# Fitting a nanobody to a universal stress protein

How can a binder grip a surface where oily side chains lie among charged ones and exposed backbone? It must cover the nonpolar patches while giving partners to the polar groups it shields from water. That is the problem posed by this site on a nucleotide-binding universal stress protein (UspA family) from Desulfovibrionaceae. Every structure and binding outcome here comes from computation rather than experiment.

Target: MKILMALDPFGDSKKVLDEAVRQAKSLNAMLTILAVAETFRDTEHDYAGLSGANEALFTQVRRKADAVKLEAIKHGVPPTVIVEAGPSPAQNILDWAEEEDADLIVMGHREKKGLDRFLLGSVTAKVIAHAQCSVFVVR

Starting nanobody: DVQLQASGGGSVQAGGSLRLSCVASQNLDLFDAMGWYRQVPGSQRERVALIIQDNINYAGSVEGRFTISRDNAKNSIYLQMNNLKPEDSAVYYCRATVFNNYWGQGTQVTVSS

The predicted pose of the binder on its target:
């Protein structure tokens, strides 16, 4: 049994983590945490040329993912962690769910006030529409 | 930047063995995931073996015949391929993931009956 938790590296992860841990314990499942750093289209070639900005983004996302990993360990569910860049976070989530044969995706239905508008909401909608496994959306 | 150098391909008769190697330009502990993929011309690249930290996944078609391993001192991952079959003939690519995905240049494996 394998669970993929999609982590929003810039949001509050507590509710999504709590649910992912609860599901992993209940199902005796392995947990993978995927943190996707959304990048602009075709910026992967600029990573080397803009290494300072991407390095800072990577460091920030990695630090958040590692903090969430430590919280999962405290609850008795040691996860694996993947930090990945991509122009379409929903596609990263779908691809990794397929790559590891995930049985369940756990992710947020995040509402953000202001300019964080619909980015996570549209990611969640796309994952639901295309996932080959069950998706647990945490409010 | 990360560079991956794949090697160890060649021609072998069915039932034979080969060992593929992939040398990274960085310490393997930097990567969240590493693996081997293969591609036959005209087909999609497919997962052969994947290490996510300490968890290993194999494609069903190779399970029990292939073994992925790593040697941190040599910055290398390996694919030991035993009991090779003609359908295993492909270009094999190593992959490593940390923020970006990095791919080796590929190494050809040809299995004749």
């Amino acid at each position: 049994m394998k669970i993929l938790m999609a982590l929003d590296p810039f949001g509050d992860s507590k509710k999504v983590l709590d649910e992912a841990v609860r599901q992993a314990k209940s199902l005796n499942a392995m947990l993978t945490i995927l943190a996707v750093a959304e990048t602009f289209r075709d910026t992967e070639h600029d990573y080397a040329g803009l290494s300072g900005a991407n390095e800072a983004l990577f460091t920030q996302v990695r630090r958040k993912a590692d903090a969430v990993k430590l919280e999962a360990i405290k609850h008795g569910v040691p996860p694996t962690v993947i930090v990945e860049a991509g122009p379409s976070p929903a596609q990263n989530i779908l691809d990794w769910a397929e790559e590891e044969d995930a049985d369940l995706i756990v992710m947020g239905h995040r509402e953000k006030k202001g300019l964080d508008r619909f980015l996570l909401g549209s990611v969640t909608a796309k994952v639901i529409a295309h996932a080959q496994c069950s998706v647990f959306v945490v409010r | 930047d990360v560079q991956l150098q794949a090697s160890g391909g060649g021609s072998v008769q069915a039932g034979g063995s080969l060992r593929l190697s992939c040398v990274a330009s960085q310490n393997l502990d930097l990567f969240d995931a590493m693996g081997w993929y293969r591609q036959v011309p005209g087909s999609q690249r497919e997962r052969v073996a994947l290490i996510i930290q300490d968890n290993i996944n194999y494609a069903g078609s190779v399970e029990g015949r292939f073994t992925i391993s790593r040697d941190n001192a040599k910055n290398s991952i390996y694919l030991q391929m035993n009991n090779l079959k003609p359908e295993d003939s492909a270009v094999y690519y190593c992959r490593a993931t940390v923020f970006n995905n990095y791919w080796g240049q590929g190494t050809q494996v040809t299995v004749s009956s």

Numbering is sequential along each chain, not by an antibody scheme. All substitutions are in the nanobody, whose binding loops are CDR1, CDR2 and CDR3.

## Round 1: Gln53→Met and Phe99→Leu

Problem: Which way does predicted binding move with this pair?

Solution: Sharply downward. In the starting design, Gln53 in CDR2 hydrogen-bonds to the backbone of target Val81, while Phe99 in CDR3 lies against target Ala37, Asn54, Leu57, Phe58 and Ala85. Methionine lacks the amide and leucine the broad ring. The variant has no reliable pose, and either loss could be responsible.

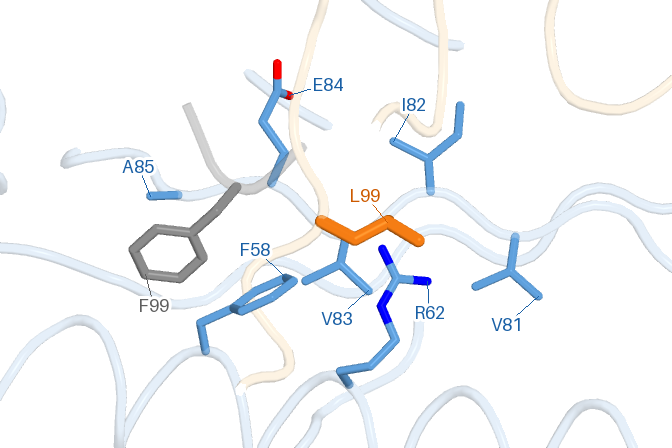
Phe99→Leu overlaid on the earlier pose near target Phe58, Arg62 and Val83, with the old side chain gray, the new one orange and target residues blue. These views use one predicted model apiece and draw its polar contacts as dashes; the discussion ignores those that don't recur across predictions.

## Round 2: Val98→Ile and Phe99→Gln

Problem: If these were the only differences from the best design so far, would predicted binding stay the same?

Solution: No, it would fall steeply. Val98 in CDR3 rests on target Phe58, and isoleucine adds just one carbon. Trading the ring at 99 for a polar amide seems the likelier cause, but the uncertain pose cannot confirm it.

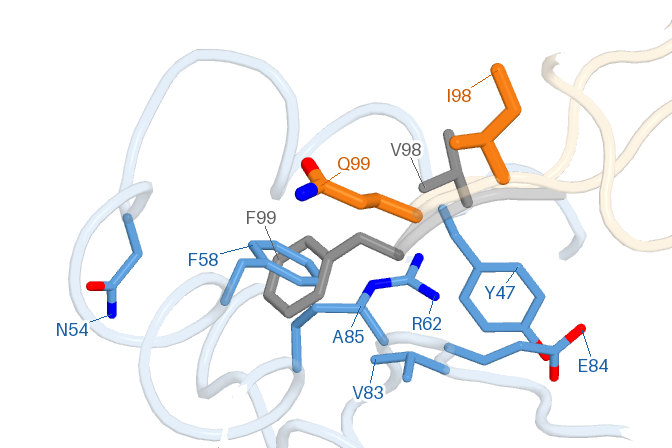
Val98→Ile and Phe99→Gln with target Asn54, Phe58 and Ala85.

## Round 3: Ala33→Pro and Asn57→Tyr

Problem: True or false: this pair changes modelled binding very little.

Solution: False; it deteriorates greatly, and no placement is convincing. Ala33 in CDR1 touches target Trp96, and Asn57 in CDR2 hydrogen-bonds to target Lys2. Proline may distort the backbone, or tyrosine may be too bulky.

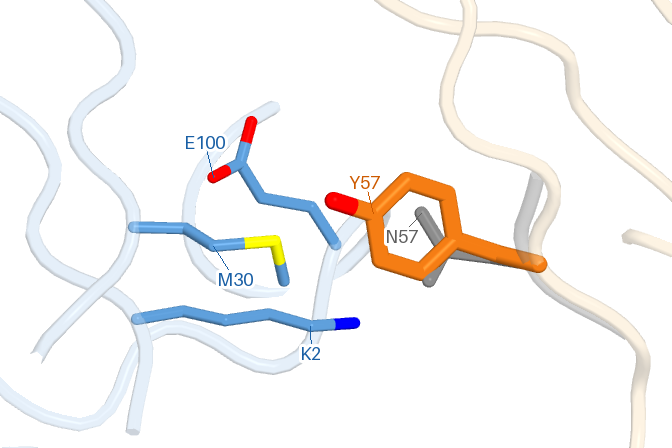
Asn57→Tyr overlaid on the earlier pose beside target Lys2, Met30 and Glu100.

## Round 4: Phe99→Ile and Asn100→Arg

Problem: In which direction, if any, is binding expected to shift?

Solution: Far downward, with the pose left in doubt. Asn100 in CDR3 only grazes target Glu44, Tyr47 and Ala85, so Phe99 has more contact to lose. Branched isoleucine may replace a flat ring poorly, though arginine could contribute too.

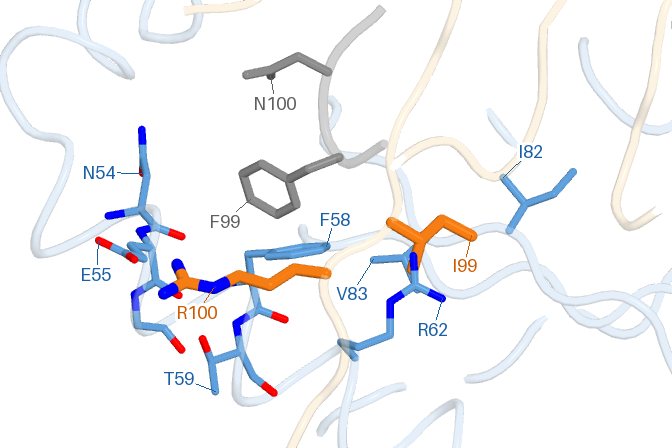
Phe99→Ile and Asn100→Arg overlaid on the earlier pose near target Asn54, Phe58 and Arg62.

## Round 5: Phe99→Asp

Problem: With only this substitution, would computed binding hold steady?

Solution: No, it would drop greatly, leaving no dependable pose. This isolates position 99. Aspartate puts a short, charged group where the ring meets target Leu57 and Phe58, probably sacrificing packing and resisting burial.

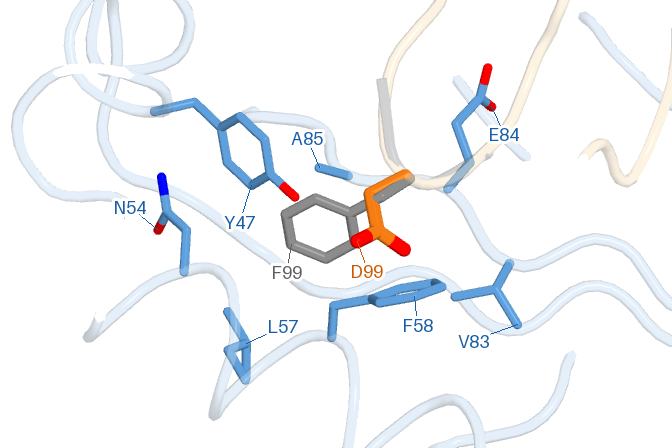
Phe99→Asp overlaid on the earlier pose among target Leu57, Phe58 and Glu84.

## Round 6: Asn57→Val and Asn101→Ile

Problem: True or false: predicted binding hardly responds to this pair.

Solution: False; it becomes much weaker, and the placement is uncertain. Asn57 hydrogen-bonds to target Lys2, and Asn101 in CDR3 to target Glu84. Hydrocarbon side chains cannot supply either bond, which may leave those charges poorly satisfied.

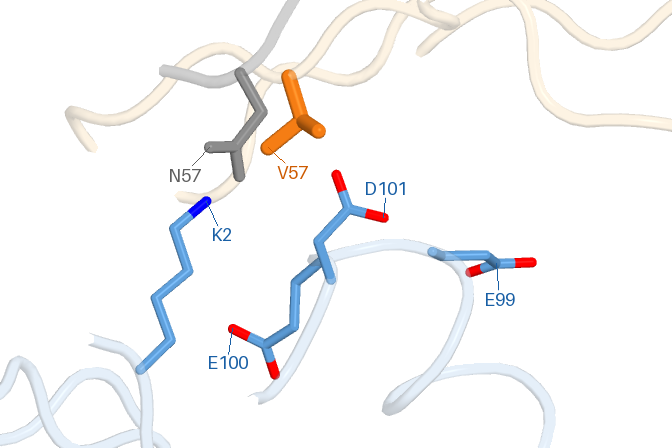
Asn57→Val with target Lys2, Glu100 and Asp101.

## Round 7: Thr97→Phe

Problem: Does modelled binding rise, fall or stay level?

Solution: It falls a long way. Thr97 in CDR3 sits against target Glu84 and Trp96. A phenyl ring may simply not fit there, although no trustworthy pose emerges to show a clash.

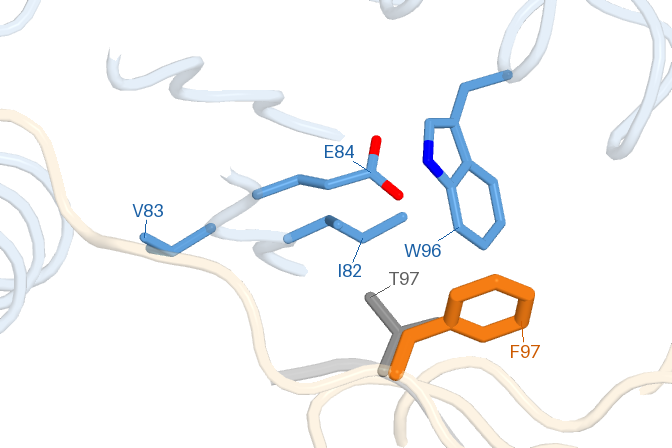
Thr97→Phe overlaid on the earlier pose near target Ile82, Glu84 and Trp96.

## Round 8: Val98→Phe

Problem: Would this substitution alone leave predicted binding unchanged?

Solution: No, it would increase, and Phe98 is carried forward. Like valine, it rests on target Phe58. Nearby, Phe99 gains contact with target Glu84, while Thr97 loses target Glu84 and Trp96, and binder Ile52 loses target Glu100. The loop seems to settle differently, but these contacts do not clearly explain the gain.

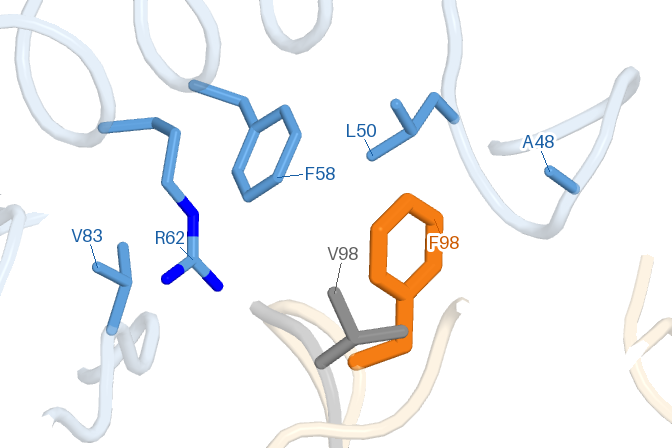
Val98→Phe with target Leu50, Phe58 and Arg62.

## Round 9: Phe98→Gln

Problem: True or false: compared with the best design so far, this changes computed binding very little.

Solution: True, and Phe98 stays. Glutamine only brushes target Phe58 and Val83, but Thr97 regains target Glu84 and Asn57 bonds to the backbone of target Glu100, perhaps compensating. A ring at 98 is apparently not essential.

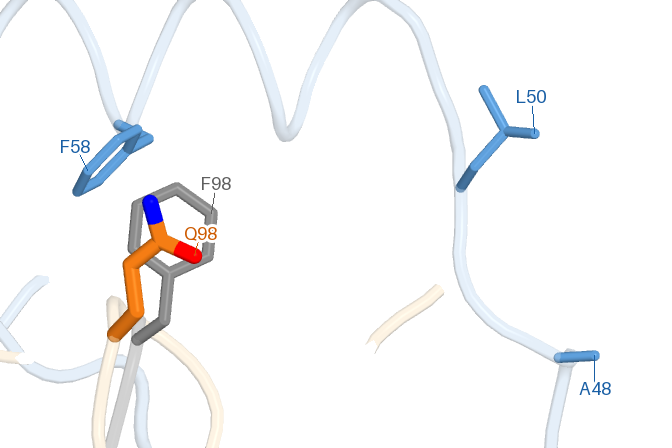
Phe98→Gln with target Ala48, Leu50 and Phe58.

## Round 10: Gln53→Leu and Tyr102→Trp

Problem: Which way does this pair push predicted binding?

Solution: Strongly downward, with no settled pose. Tyr102 in CDR3 merely skims target Ala48 and Gly49. Gln53 packs against target Thr80 and bonds to the Val81 backbone, which leucine's side chain cannot do. That loss is a plausible cause, though the larger tryptophan remains a suspect.

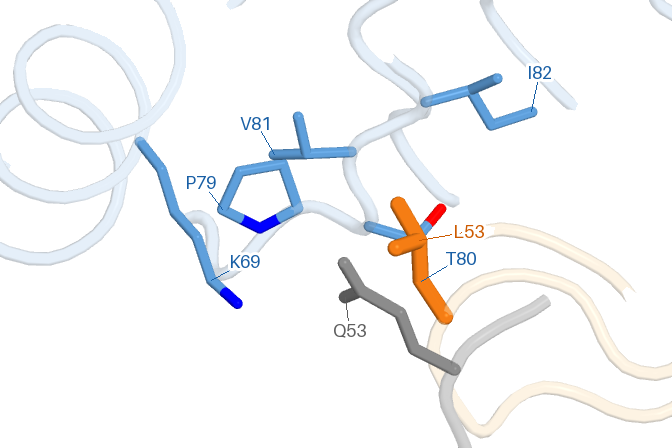
Gln53→Leu overlaid on the earlier pose near target Lys69, Thr80 and Val81.

## Round 11: Ile52→Gln

Problem: Would modelled binding be the same after this substitution?

Solution: No, it would be far weaker. Ile52 in CDR2 lies against target Ile82 and Trp96, whereas glutamine finds no lasting contact. The pose shifts, Gln53 loses its bond to target Val81, and Phe99 leaves target Leu57 and Glu84. This patch appears to need a nonpolar partner.

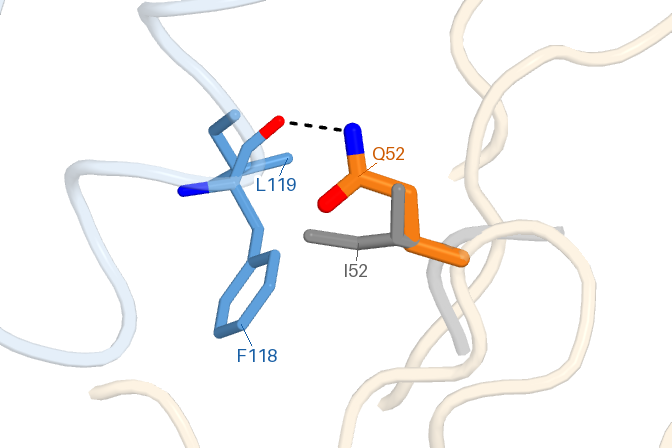
Ile52→Gln, with the two binders superimposed, beside target Phe118 and Leu119.

## Round 12: Ile52→Val and Asn55→Arg

Problem: True or false: this pair makes little difference to predicted binding.

Solution: False; it improves, and both substitutions are kept. Valine stays against target Ile82, though it gives up Trp96. Asn55 in CDR2 hardly reaches target Met30 and Thr80, while arginine lies along both and hydrogen-bonds to the backbone of target Leu31. Its reach may explain the gain, but neither substitution is tested alone.

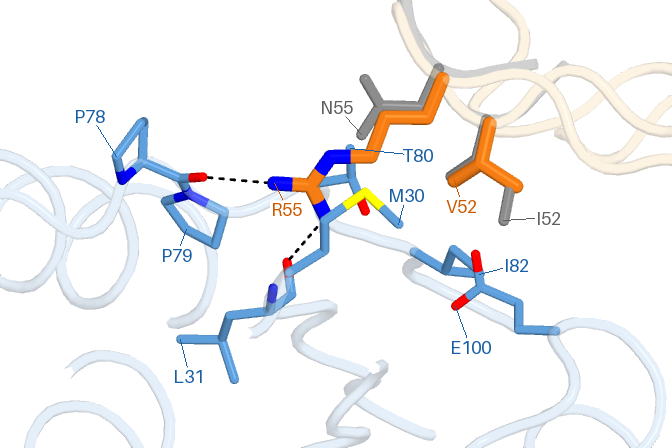
Ile52→Val and Asn55→Arg with target Met30, Leu31, Thr80 and Ile82.

## Round 13: Arg55→Lys and Phe98→Leu

Problem: In which direction, if any, does computed binding go?

Solution: Sharply downward. Lysine keeps the charge and the contact with target Met30, but loses Thr80 and the Leu31 bond. Leu98 retains target Phe58 but not target Leu50, which Phe98 now also touches. Since position 98 tolerates glutamine, suspicion leans toward the lysine.

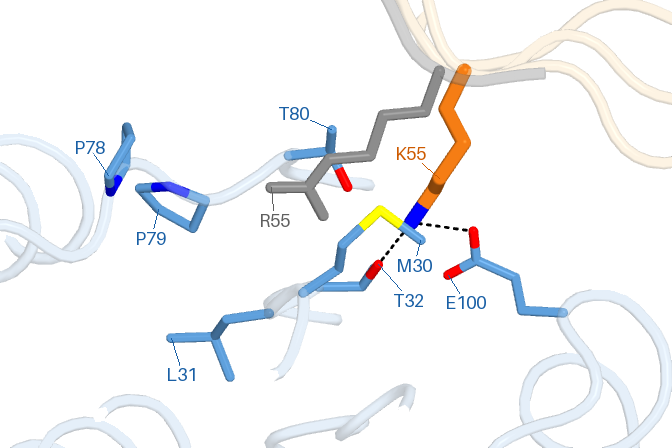
Arg55→Lys with target Met30, Leu31 and Thr80.

## Round 14: Ala33→Thr and Arg95→Ser

Problem: With just these differences, would predicted binding remain level?

Solution: No, it would decrease greatly, leaving the pose unresolved. Arg95 in CDR3 forms salt bridges with target Glu84 and Glu99 and leans on Trp96. Serine has neither the charge nor the length, and threonine at 33 may also crowd that tryptophan.

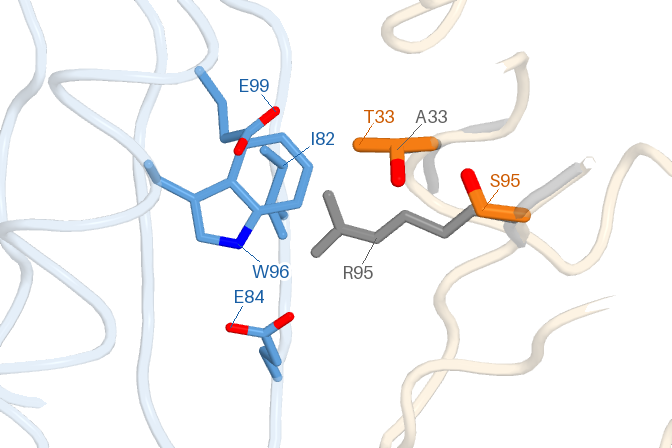
Ala33→Thr and Arg95→Ser overlaid on the earlier pose near target Glu84, Trp96 and Glu99.

## Round 15: Arg55→Lys and Asn57→Asp

Problem: True or false: binding is expected to change very little.

Solution: False; it deteriorates greatly, even though Asp57 forms a salt bridge with target Lys2. Lys55 touches target Met30 and Thr80 but again lacks the Leu31 bond, and framework Arg47 stops packing against target Glu99. Arginine's guanidinium group may matter beyond its charge, or nearby target Glu100 may repel the aspartate.

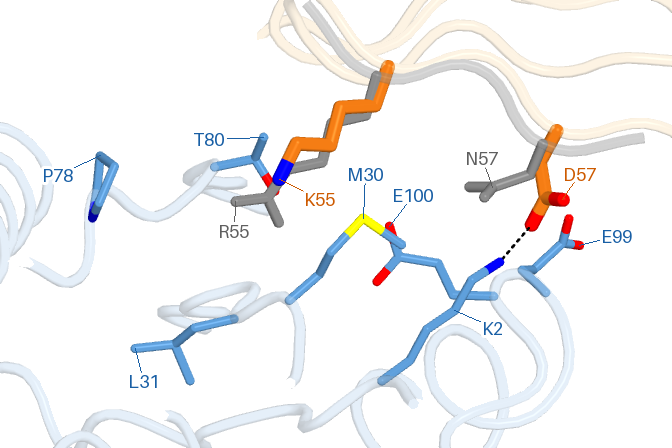
Arg55→Lys and Asn57→Asp with target Lys2, Met30, Leu31 and Glu100.

## Round 16: Phe99→Tyr and Asn101→Arg

Problem: Which way does predicted binding move with this pair?

Solution: Upward, and both substitutions are kept. Tyrosine preserves the packing on target Leu50 and Phe58 and the backbone bond to Ala85. It gives up Ala37, Asn54, Glu84 and its packing on Ala85, but meets Val83 and hydrogen-bonds to Arg62. Arg101 replaces a hydrogen bond to target Glu84 with salt bridges to Glu84 and Asp95. Meanwhile, Arg95 loses target Glu84 and Trp96, and Phe98 leaves target Phe58. The new polar pairings plausibly outweigh the losses, though the credit cannot be divided.

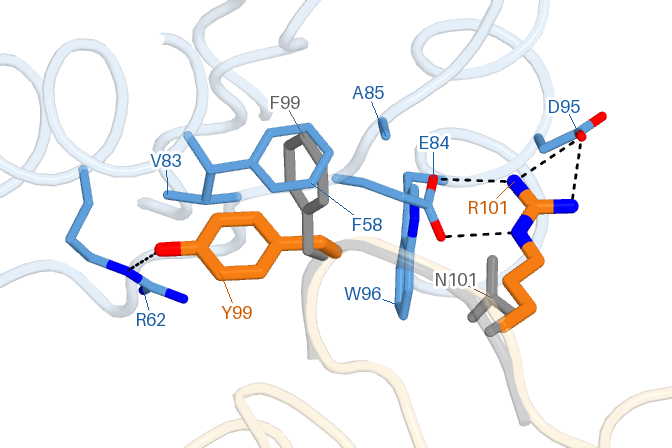
Phe99→Tyr and Asn101→Arg with target Phe58, Arg62, Glu84 and Asp95.

## The resulting design

The best design overall carries Ile52→Val, Asn55→Arg, Val98→Phe, Phe99→Tyr and Asn101→Arg. It is predicted to bind far better than the start, with a confidently modelled interface.

Final nanobody: DVQLQASGGGSVQAGGSLRLSCVASQNLDLFDAMGWYRQVPGSQRERVALIVQDRINYAGSVEGRFTISRDNAKNSIYLQMNNLKPEDSAVYYCRATFYNRYWGQGTQVTVSS

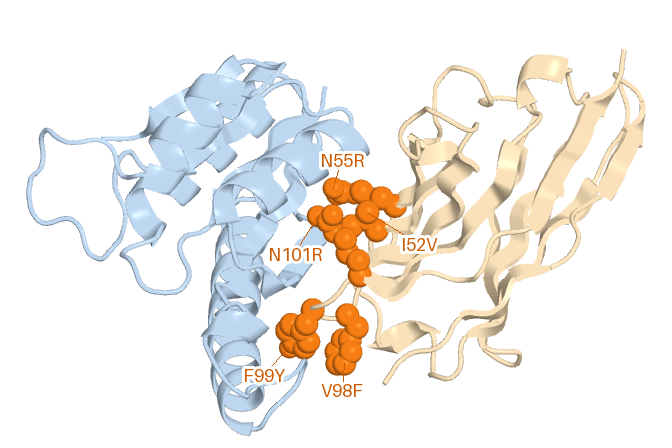
The whole final complex, with the target pale blue, the binder pale orange and side chains that differ from the start as orange spheres.

## What this target wants

The predictions favor an aromatic ring at binder position 99 against target Phe58, and a nonpolar side chain at 52 against target Ile82. Small residues at 33 and 97 appear to suit target Trp96 and Glu84. Position 98 accepts phenylalanine or glutamine.

Around this core, they favor arginines at 95 and 101 facing target Glu99, Glu84 and Asp95, and Arg55 reaching the backbone of target Leu31 and Pro78. Amides remain at 53, bonding to target Val81 and Lys69, and at 57, now bonding to target Glu100. Binder Asp32, Tyr37, Arg47 and Leu50 also carry the interface, meeting target Arg62, Glu99, Asp101 and Trp96 respectively, but are never varied.

Single substitutions argue most clearly against aspartate at 99, phenylalanine at 97 and glutamine at 52. Paired ones caution, less firmly, against other nonaromatic residues at 99, enlarging Ala33, replacing polar residues at 53, 57 or 101 with hydrophobic ones, removing Arg95, and treating lysine as a stand-in for Arg55.